This site on the DUF397 domain-containing protein from Amycolatopsis posed a mixed chemical problem. Hydrophobic side chains lay among charged ones, beside exposed backbone at the end of a helix. A binder had to cover the greasy surface while replacing the hydrogen bonds that polar groups lose when water is displaced.

Target sequence: MTTSPPRFADHEFRKAARSEPKQNCVRVARRDGWVEVRDDKLQGRPEYATRALRLTEADFDDYQMAVREGRQQVGHSLETVRRDSDGMYVFRHRDVPSIELEFTFDEVNAFLDGVVKGEFDLSAYAAA

Starting nanobody: EVQLVESGGGLVQAGGSLRLSCVASGITLKNNYMAWYRQPPGNERDWVATIFTGYKGYADSVKGRFTVSRDNAKNTLYLQMNSLEPEDTATYYCWDVFLKIWGQGTLVTVSS

Backbone model:
């Protein structure tokens, strides 16, 4: 694992296969021990890269296992929580809580479907 | 008020079967991110099974023996447990992951 995240090219970002609508999805790139999570809705804007979440592959894989086990997400490096005030789902890094990505239920649902199907596992990126 | 209520636990001999139910009130379970956990006597809660839309996941110790399912018309989550072993003895809980709601649990005792 490198000591800092690489710069990911746009083509390295994947979305869940279930994310058919072009206007919504969680985008995930992974390489060299690092993962970056972006909001597809910000594509073409400066915020696409600056409002991105960055974490190690190990931490991301721990998050993915927690999803598969139906465990509470608070306390992991990548957190996904439902905001009670409007029902939106917030992705954030526990240690950098000033950066939040906001998604609807349908956007999160598609992303989690990808997680449980292994679409964001390291092997999926090596095969692409 | 949102509640999850488990039932169907009891005493069963090894090799037997039980079907647990988790009835929700105050919410609709359709497509909710749900799991079954179990707490053996004197131990921590262990993950058993997860159901999410069309996904079903199982702990290695229960694969092929347990099946999670959902009946949306009855607003009920099920756990079918077959080929039970003494190691399956535990209090079983249903859990709504995003709403952070546990049921009160139902005790399963598997005698040898």
């Amino acid at each position: 694992m490198t000591t800092s995240p690489p710069r990911f090219a746009d083509h390295e970002f994947r979305k869940a296969a279930r994310s058919e609508p072009k206007q919504n999805c969680v985008r995930v790139a992974r390489r060299d021990g690092w993962v970056e999570v972006r909001d597809d809705k910000l594509q073409g804007r400066p915020e696409y890269a600056t409002r991105a979440l960055r974490l190690t592959e190990a931490d991301f894989d721990d998050y993915q296992m927690a999803v598969r086990e139906g465990r509470q997400q608070v306390g992991h490096s990548l957190e996904t929580v439902r905001r009670d005030s409007d029902g939106m789902y917030v992705f954030r890094h526990r240690d950098v809580p000033s950066i939040e990505l906001e998604f609807t239920f349908d956007e999160v649902n598609a992303f989690l479907d990808g997680v449980v199907k292994g679409e964001f596992d390291l092997s999926a990126y090596a095969a692409a | 008020e949102v509640q999850l209520v488990e039932s169907g636990g009891g005493l069963v001999q090894a090799g037997g079967s039980l079907r647990l139910s988790c009835v929700a009130s105050g919410i609709t379970l359709k497509n909710n991110y749900m799991a079954w956990y179990r707490q053996p006597p004197g131990n921590e809660r262990d993950w058993v099974a997860t159901i999410f839309t069309g996904y079903k996941g199982y702990a290695d110790s229960v694969k092929g023996r347990f099946t999670v399912s959902r009946d949306n018309a009855k607003n009920t989550l099920y756990l079918q447990m077959n080929s039970l072993e003494p190691e399956d003895t535990a209090t079983y809980y249903c859990w709504d992951v995003f709403l952070k709601i546990w049921g009160q649990g139902t005790l399963v005792t598997v005698s040898s």

All structures and binding effects described here were computed, and would need experiments to confirm them. Numbering runs sequentially along each chain, rather than by an antibody scheme.

In the starting design, which served as the first lead, binder Y33, Y37, W47, T50 and W95 hydrogen-bonded to the target backbone from V67 to G70. Binder F52, T53 and Y55 met the target helix spanning F105 to V116, and binder F98 lay between that helix and the target's strands.

## Mutant 1: N31->V + T50->S + Y55->M

After these edits, the binder was predicted to hold the target far more loosely than the current lead did. Binder T50 had hydrogen-bonded to the backbone of target R68, E69 and G70, while N31 grazed target F105 and Y55 rested on target V116. The mutant could not be placed reliably, and no single edit could be blamed.

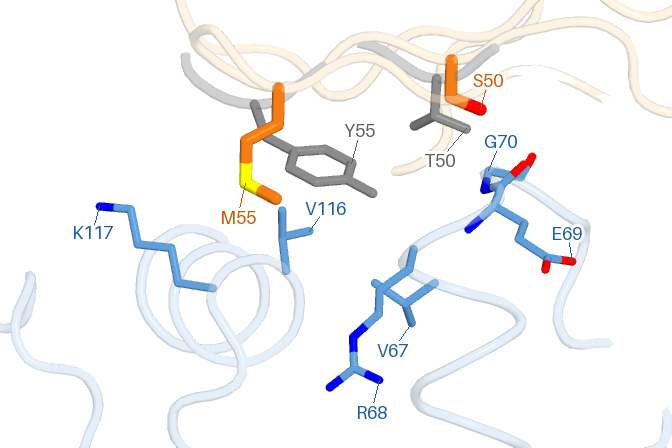
T50->S and Y55->M near target R68, E69, G70 and V116, with old side chains gray, new ones orange and target residues blue. Each close-up shows one of several predicted models, with close polar atoms joined by dashes; the description keeps to bonds found in a majority of the models.

## Mutant 2: N31->Y + Y33->F + Y55->E

With the current lead as the baseline, this trio sharply lowered predicted affinity. In CDR1, Y33->F removed the hydroxyl available to the backbone of target V67, and in CDR2, Y55->E put a charge where a ring had met target V116. Either could have hurt, but no dependable complex emerged.

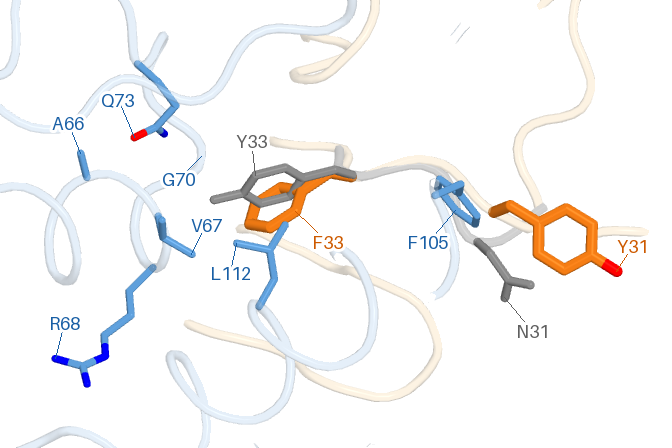
Y33->F and N31->Y, overlaid on the earlier pose, near target V67, G70 and F105.

## Mutant 3: K100->D

Within the binder, K100->D left predicted affinity about the same, and was not kept. The CDR3 lysine had leaned on target Q72, whereas aspartate found no steady partner. Binder T53 gained a hydrogen bond to target D113, while binder Y37, T50 and W95 each lost one to the target backbone. The lysine's contact appeared dispensable.

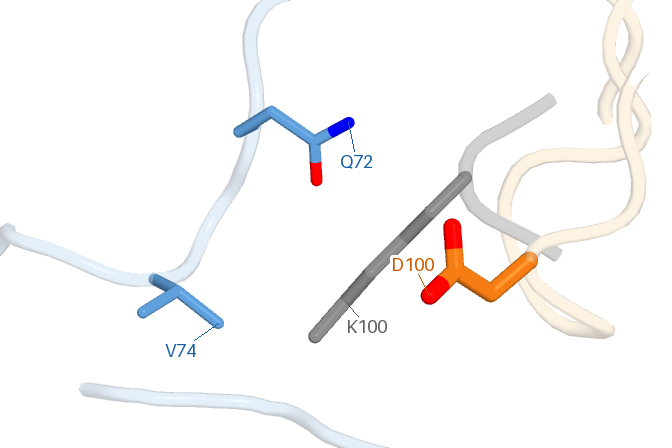
K100->D beside target Q72 and V74.

## Mutant 4: F52->I + Y55->M + F98->Y

For this combination, predicted affinity went down. Binder F52 had covered target N109 and L112, Y55 had touched target V116, and F98 had nestled among target T80, Y89, V108 and L112. With all these aromatic contacts altered and the new arrangement uncertain, the cause stayed unresolved.

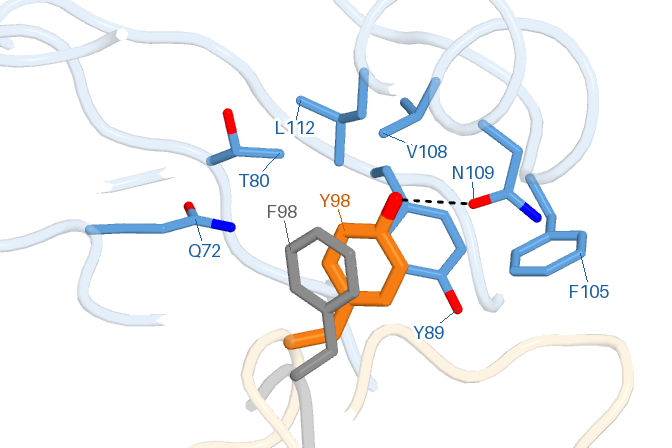
F98->Y among target T80, Y89, V108 and L112.

## Mutant 5: Y55->L

As for Y55->L, the binder was expected to bind far more loosely. Tyrosine had lain against target V116, and the leucine mutant had no trustworthy placement. Hydrophobicity alone seemed insufficient here, perhaps because leucine lacks a ring's reach and flat face.

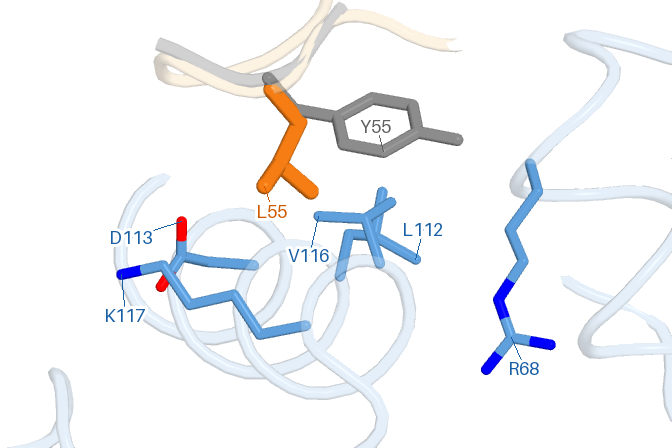
Y55->L, overlaid on the earlier pose, near target R68 and V116.

## Mutant 6: Y33->P

After Y33->P, the modelled grip was much weaker than the current lead's, with no clear binding geometry. Tyrosine had touched target V67, G70 and L112 and hydrogen-bonded to the V67 backbone. Proline probably forfeited those contacts, and its constrained backbone may also have distorted CDR1.

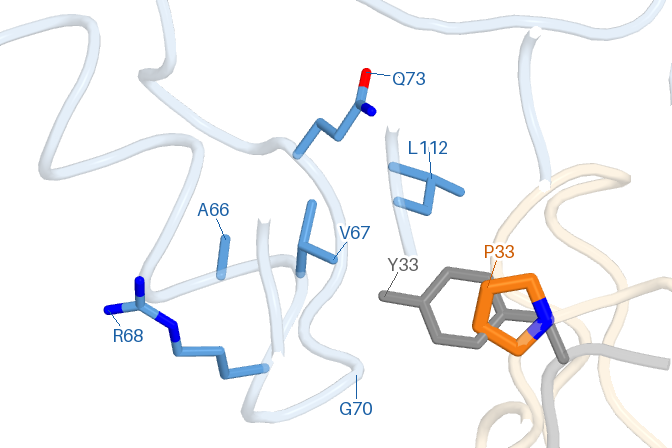
Y33->P near target V67, G70 and L112.

## Mutant 7: F98->L

Against the current lead, F98->L raised predicted affinity. This CDR3 position kept target Y89, V108 and L112, exchanged target T80 for F105, and gained a backbone hydrogen bond to target Y89. Binder T53 also bonded to target D113. The smaller leucine plausibly fitted the hydrophobic patch better, and this mutant became the current lead.

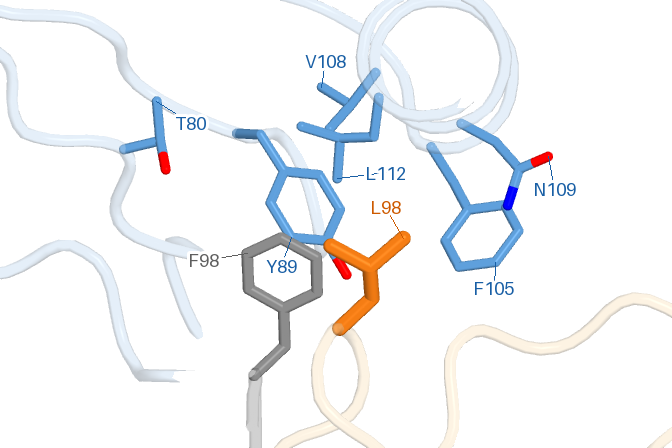
F98->L among target Y89, F105, V108 and L112.

## Mutant 8: F52->S

Within CDR2, F52->S greatly decreased computed affinity. In the current lead, the ring spanned target N109, L112, D113 and V116 along one helix face. Small, polar serine presumably could not cover that surface, and the mutant found no convincing position.

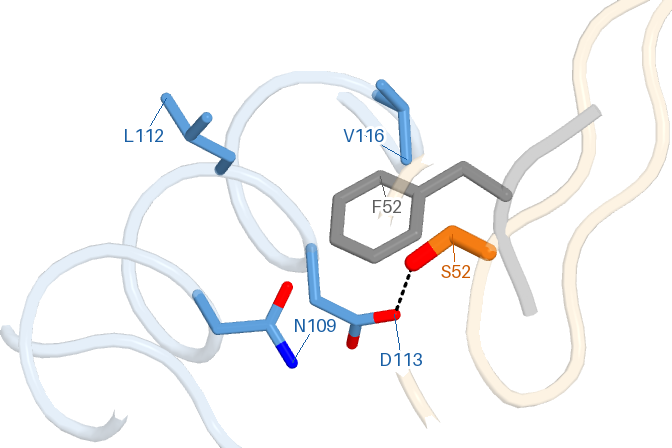
F52->S facing target N109, L112, D113 and V116.

## Mutant 9: T53->I

For T53->I, predicted affinity fell. Threonine had hydrogen-bonded to target D113, whereas isoleucine merely pressed against target R18 and D113. Binder Y55 gained a bond to the backbone of target R68, while T50 lost its packing there. Covering charged groups without offering a polar partner was the likely cost.

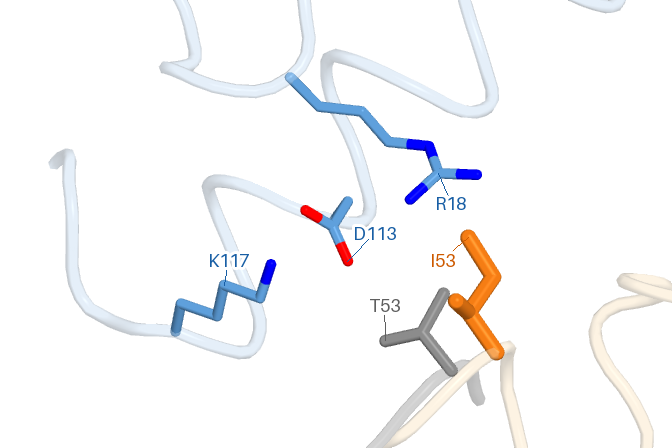
T53->I beside target R18 and D113.

## Mutant 10: Y33->I + L98->Y + K100->E

With these edits, the binder was predicted to bind far more loosely, and its placement was unresolved. Binder Y33 had bonded to the backbone of target V67, L98 had occupied the patch around target V108, and K100 had only brushed target V81 and R82. Tyrosine may have crowded that patch, though its effect was not isolated.

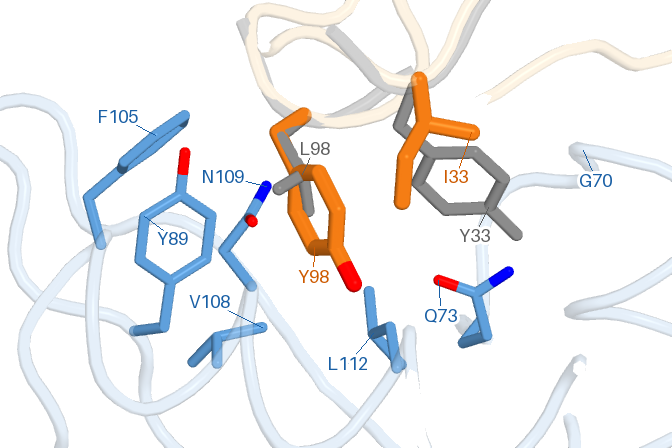
L98->Y and Y33->I, overlaid on the earlier pose, near target G70, Y89, V108 and L112.

## Mutant 11: T53->H

After T53->H, the binder was expected to hold on about as tightly as the current lead, which stayed in place. Histidine traded the hydrogen bond to target D113 for one to N109 and lay against target R18 and D113. Binder Y37 and Y55 gained bonds to the target backbone. Unlike isoleucine, histidine could still hydrogen-bond, which may explain its tolerance.

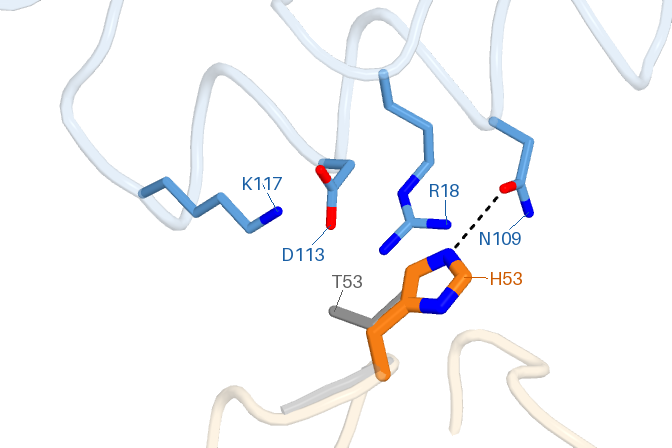
T53->H beside target R18, N109 and D113.

## Mutant 12: F52->I

Relative to the current lead, F52->I lowered predicted affinity steeply. No reliable contacts replaced those of the ring with target N109, L112, D113 and V116. Because isoleucine is also hydrophobic, the loss suggested that size and shape mattered on this helix face.

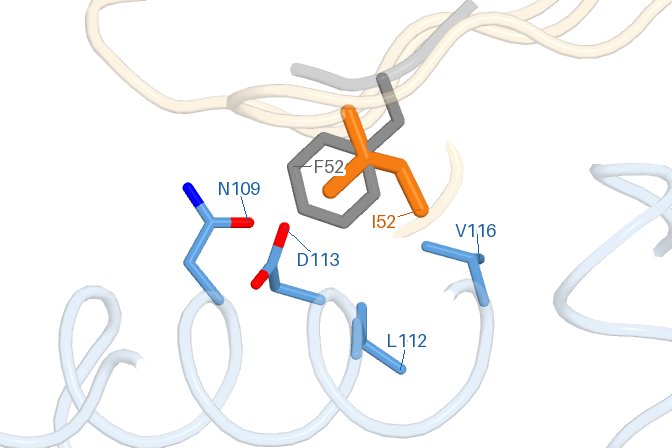
F52->I facing target N109, L112, D113 and V116.

## Mutant 13: V97->Y

Within CDR3, V97->Y increased predicted affinity. Valine had touched only target G70. Tyrosine kept that contact, reached target L112, and hydrogen-bonded to target Q73 and the R71 backbone. A ring with a polar tip apparently suited this border between greasy helix and polar loop.

Neighbouring contacts shifted too: binder N31 gained a backbone hydrogen bond to target N109, and binder Y33 let go of target L112. This mutant became the current lead.

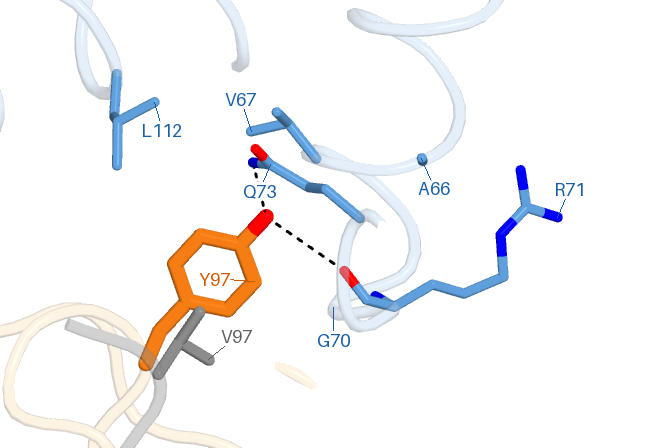
V97->Y near target G70, R71, Q73 and L112.

## Mutant 14: N31->I

For N31->I, computed affinity dropped sharply, leaving no credible complex. This CDR1 asparagine had bonded to target N109 through its backbone, which isoleucine also has, so the contacts did not explain the loss. A change in loop shape was one possibility.

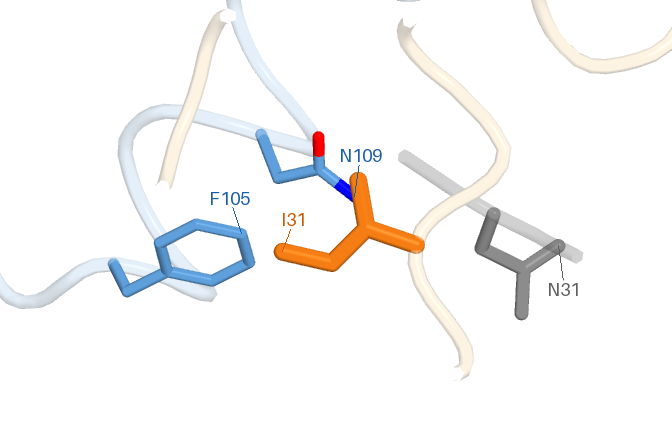
N31->I, overlaid on the earlier pose, near target F105 and N109.

## Mutant 15: N32->Y + Y33->L + T53->H

With this set, the binder was predicted to bind more tightly. Binder Y32 settled against target F105, which asparagine had scarcely reached. L33 kept contact with target V67 but gave up tyrosine's hydrogen bonds, while H53 touched and hydrogen-bonded to both target R18 and D113.

Binder Y97 and L98 lost their bonds to target R71 and Y89, respectively. T53->H alone had been neutral in an earlier lead, and no single edit could take the credit. All three were carried into the current lead.

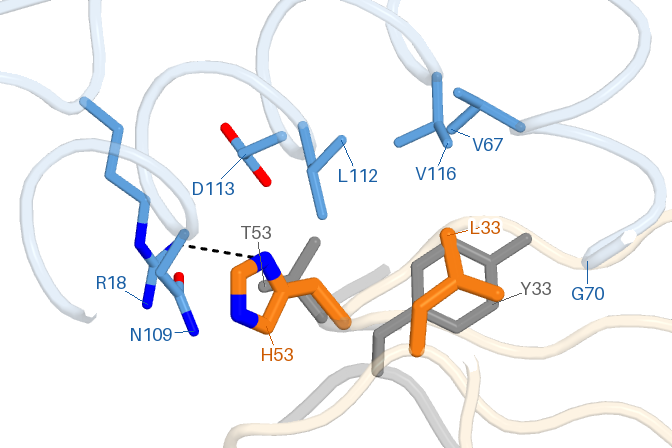
Y33->L and T53->H near target R18, V67 and D113.

## Mutant 16: F52->V

After F52->V, the modelled hold was far looser than the current lead's, and the binder had no well-defined position. Valine was probably too short to span target N109, L112, D113 and V116 as the ring had, echoing serine and isoleucine.

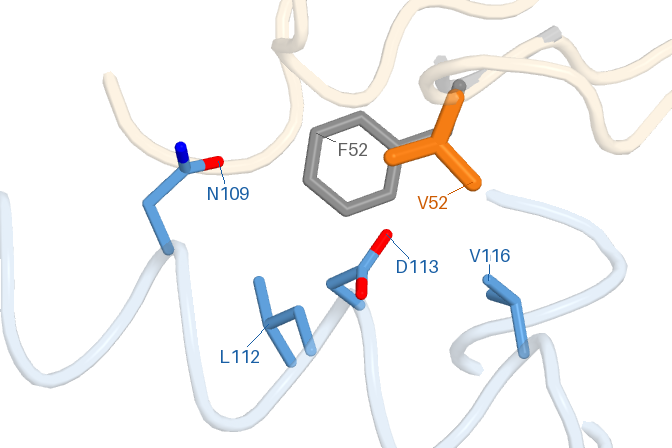
F52->V facing target N109, L112, D113 and V116.

## Mutant 17: Y55->W

Compared with the current lead, Y55->W kept predicted affinity near baseline, and was not adopted. Tryptophan preserved the contacts with target R68 and V116 and added a hydrogen bond to the V116 backbone, while binder L98 lost touch with target V108. Another large aromatic ring seemed able to do tyrosine's job.

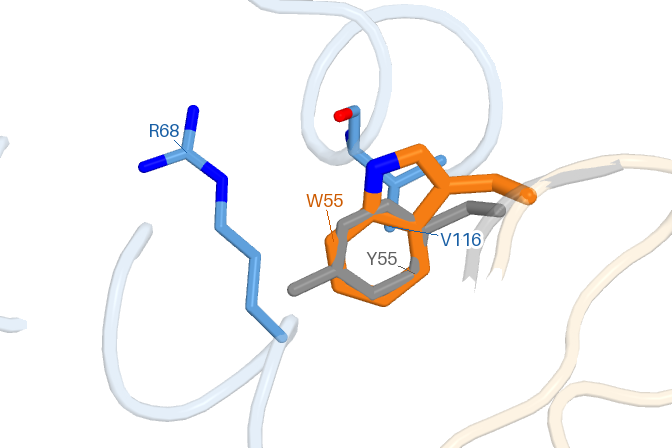
Y55->W beside target R68 and V116.

## Mutant 18: Y55->F + Y97->K + L98->E

Together, these edits greatly decreased predicted affinity and left the complex uncertain. Binder position 55 lost its hydroxyl, and position 97 lost the tyrosine that had bonded to target Q73. L98->E put a charge where leucine had met target Y89, F105, V108 and L112. Burying a carboxylate is costly, making that edit a plausible but unproven cause.

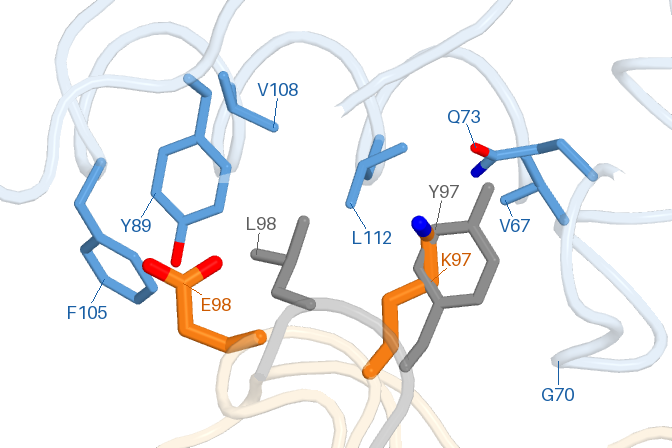
Y97->K and L98->E, overlaid on the earlier pose, near target Q73, Y89, F105 and L112.

## The final design

The best design was mutant 15, carrying N32->Y + Y33->L + T53->H + V97->Y + F98->L. It was predicted to bind far better than the starting nanobody, with a confidently modelled interface.

Final sequence: EVQLVESGGGLVQAGGSLRLSCVASGITLKNYLMAWYRQPPGNERDWVATIFHGYKGYADSVKGRFTVSRDNAKNTLYLQMNSLEPEDTATYYCWDYLLKIWGQGTLVTVSS

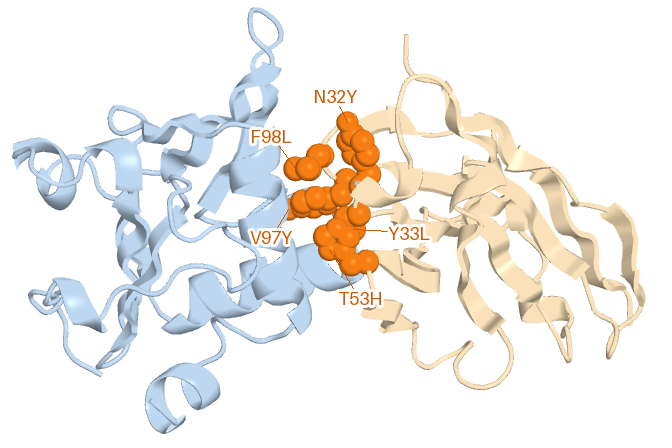
The final complex, with the target pale blue, the binder pale orange and side chains that differ from the start as orange spheres.

## What this target wants

The predictions favored closely fitted hydrophobic side chains along the target helix from F105 to V116. Binder position 52 did best with phenylalanine, position 55 with tyrosine or tryptophan, and position 98 with leucine. At the polar margins, they favored side chains that could both pack and hydrogen-bond: tyrosine at binder 97 toward target Q73, and threonine or histidine at binder 53 toward target D113.

In CDR1, the predictions supported keeping N31, and favored Y32 and L33 as a package with H53. Binder Y37, W47, T50 and W95 held the target backbone from R68 to R71, although none was tested alone.

The edits to avoid, by these predictions, were smaller non-aromatic residues at binder 52 or 55, proline at 33, and isoleucine at 31 or 53. Charges at 55, 97 or 98 and tyrosine at 98 also looked unfavorable, but were seen only alongside other edits.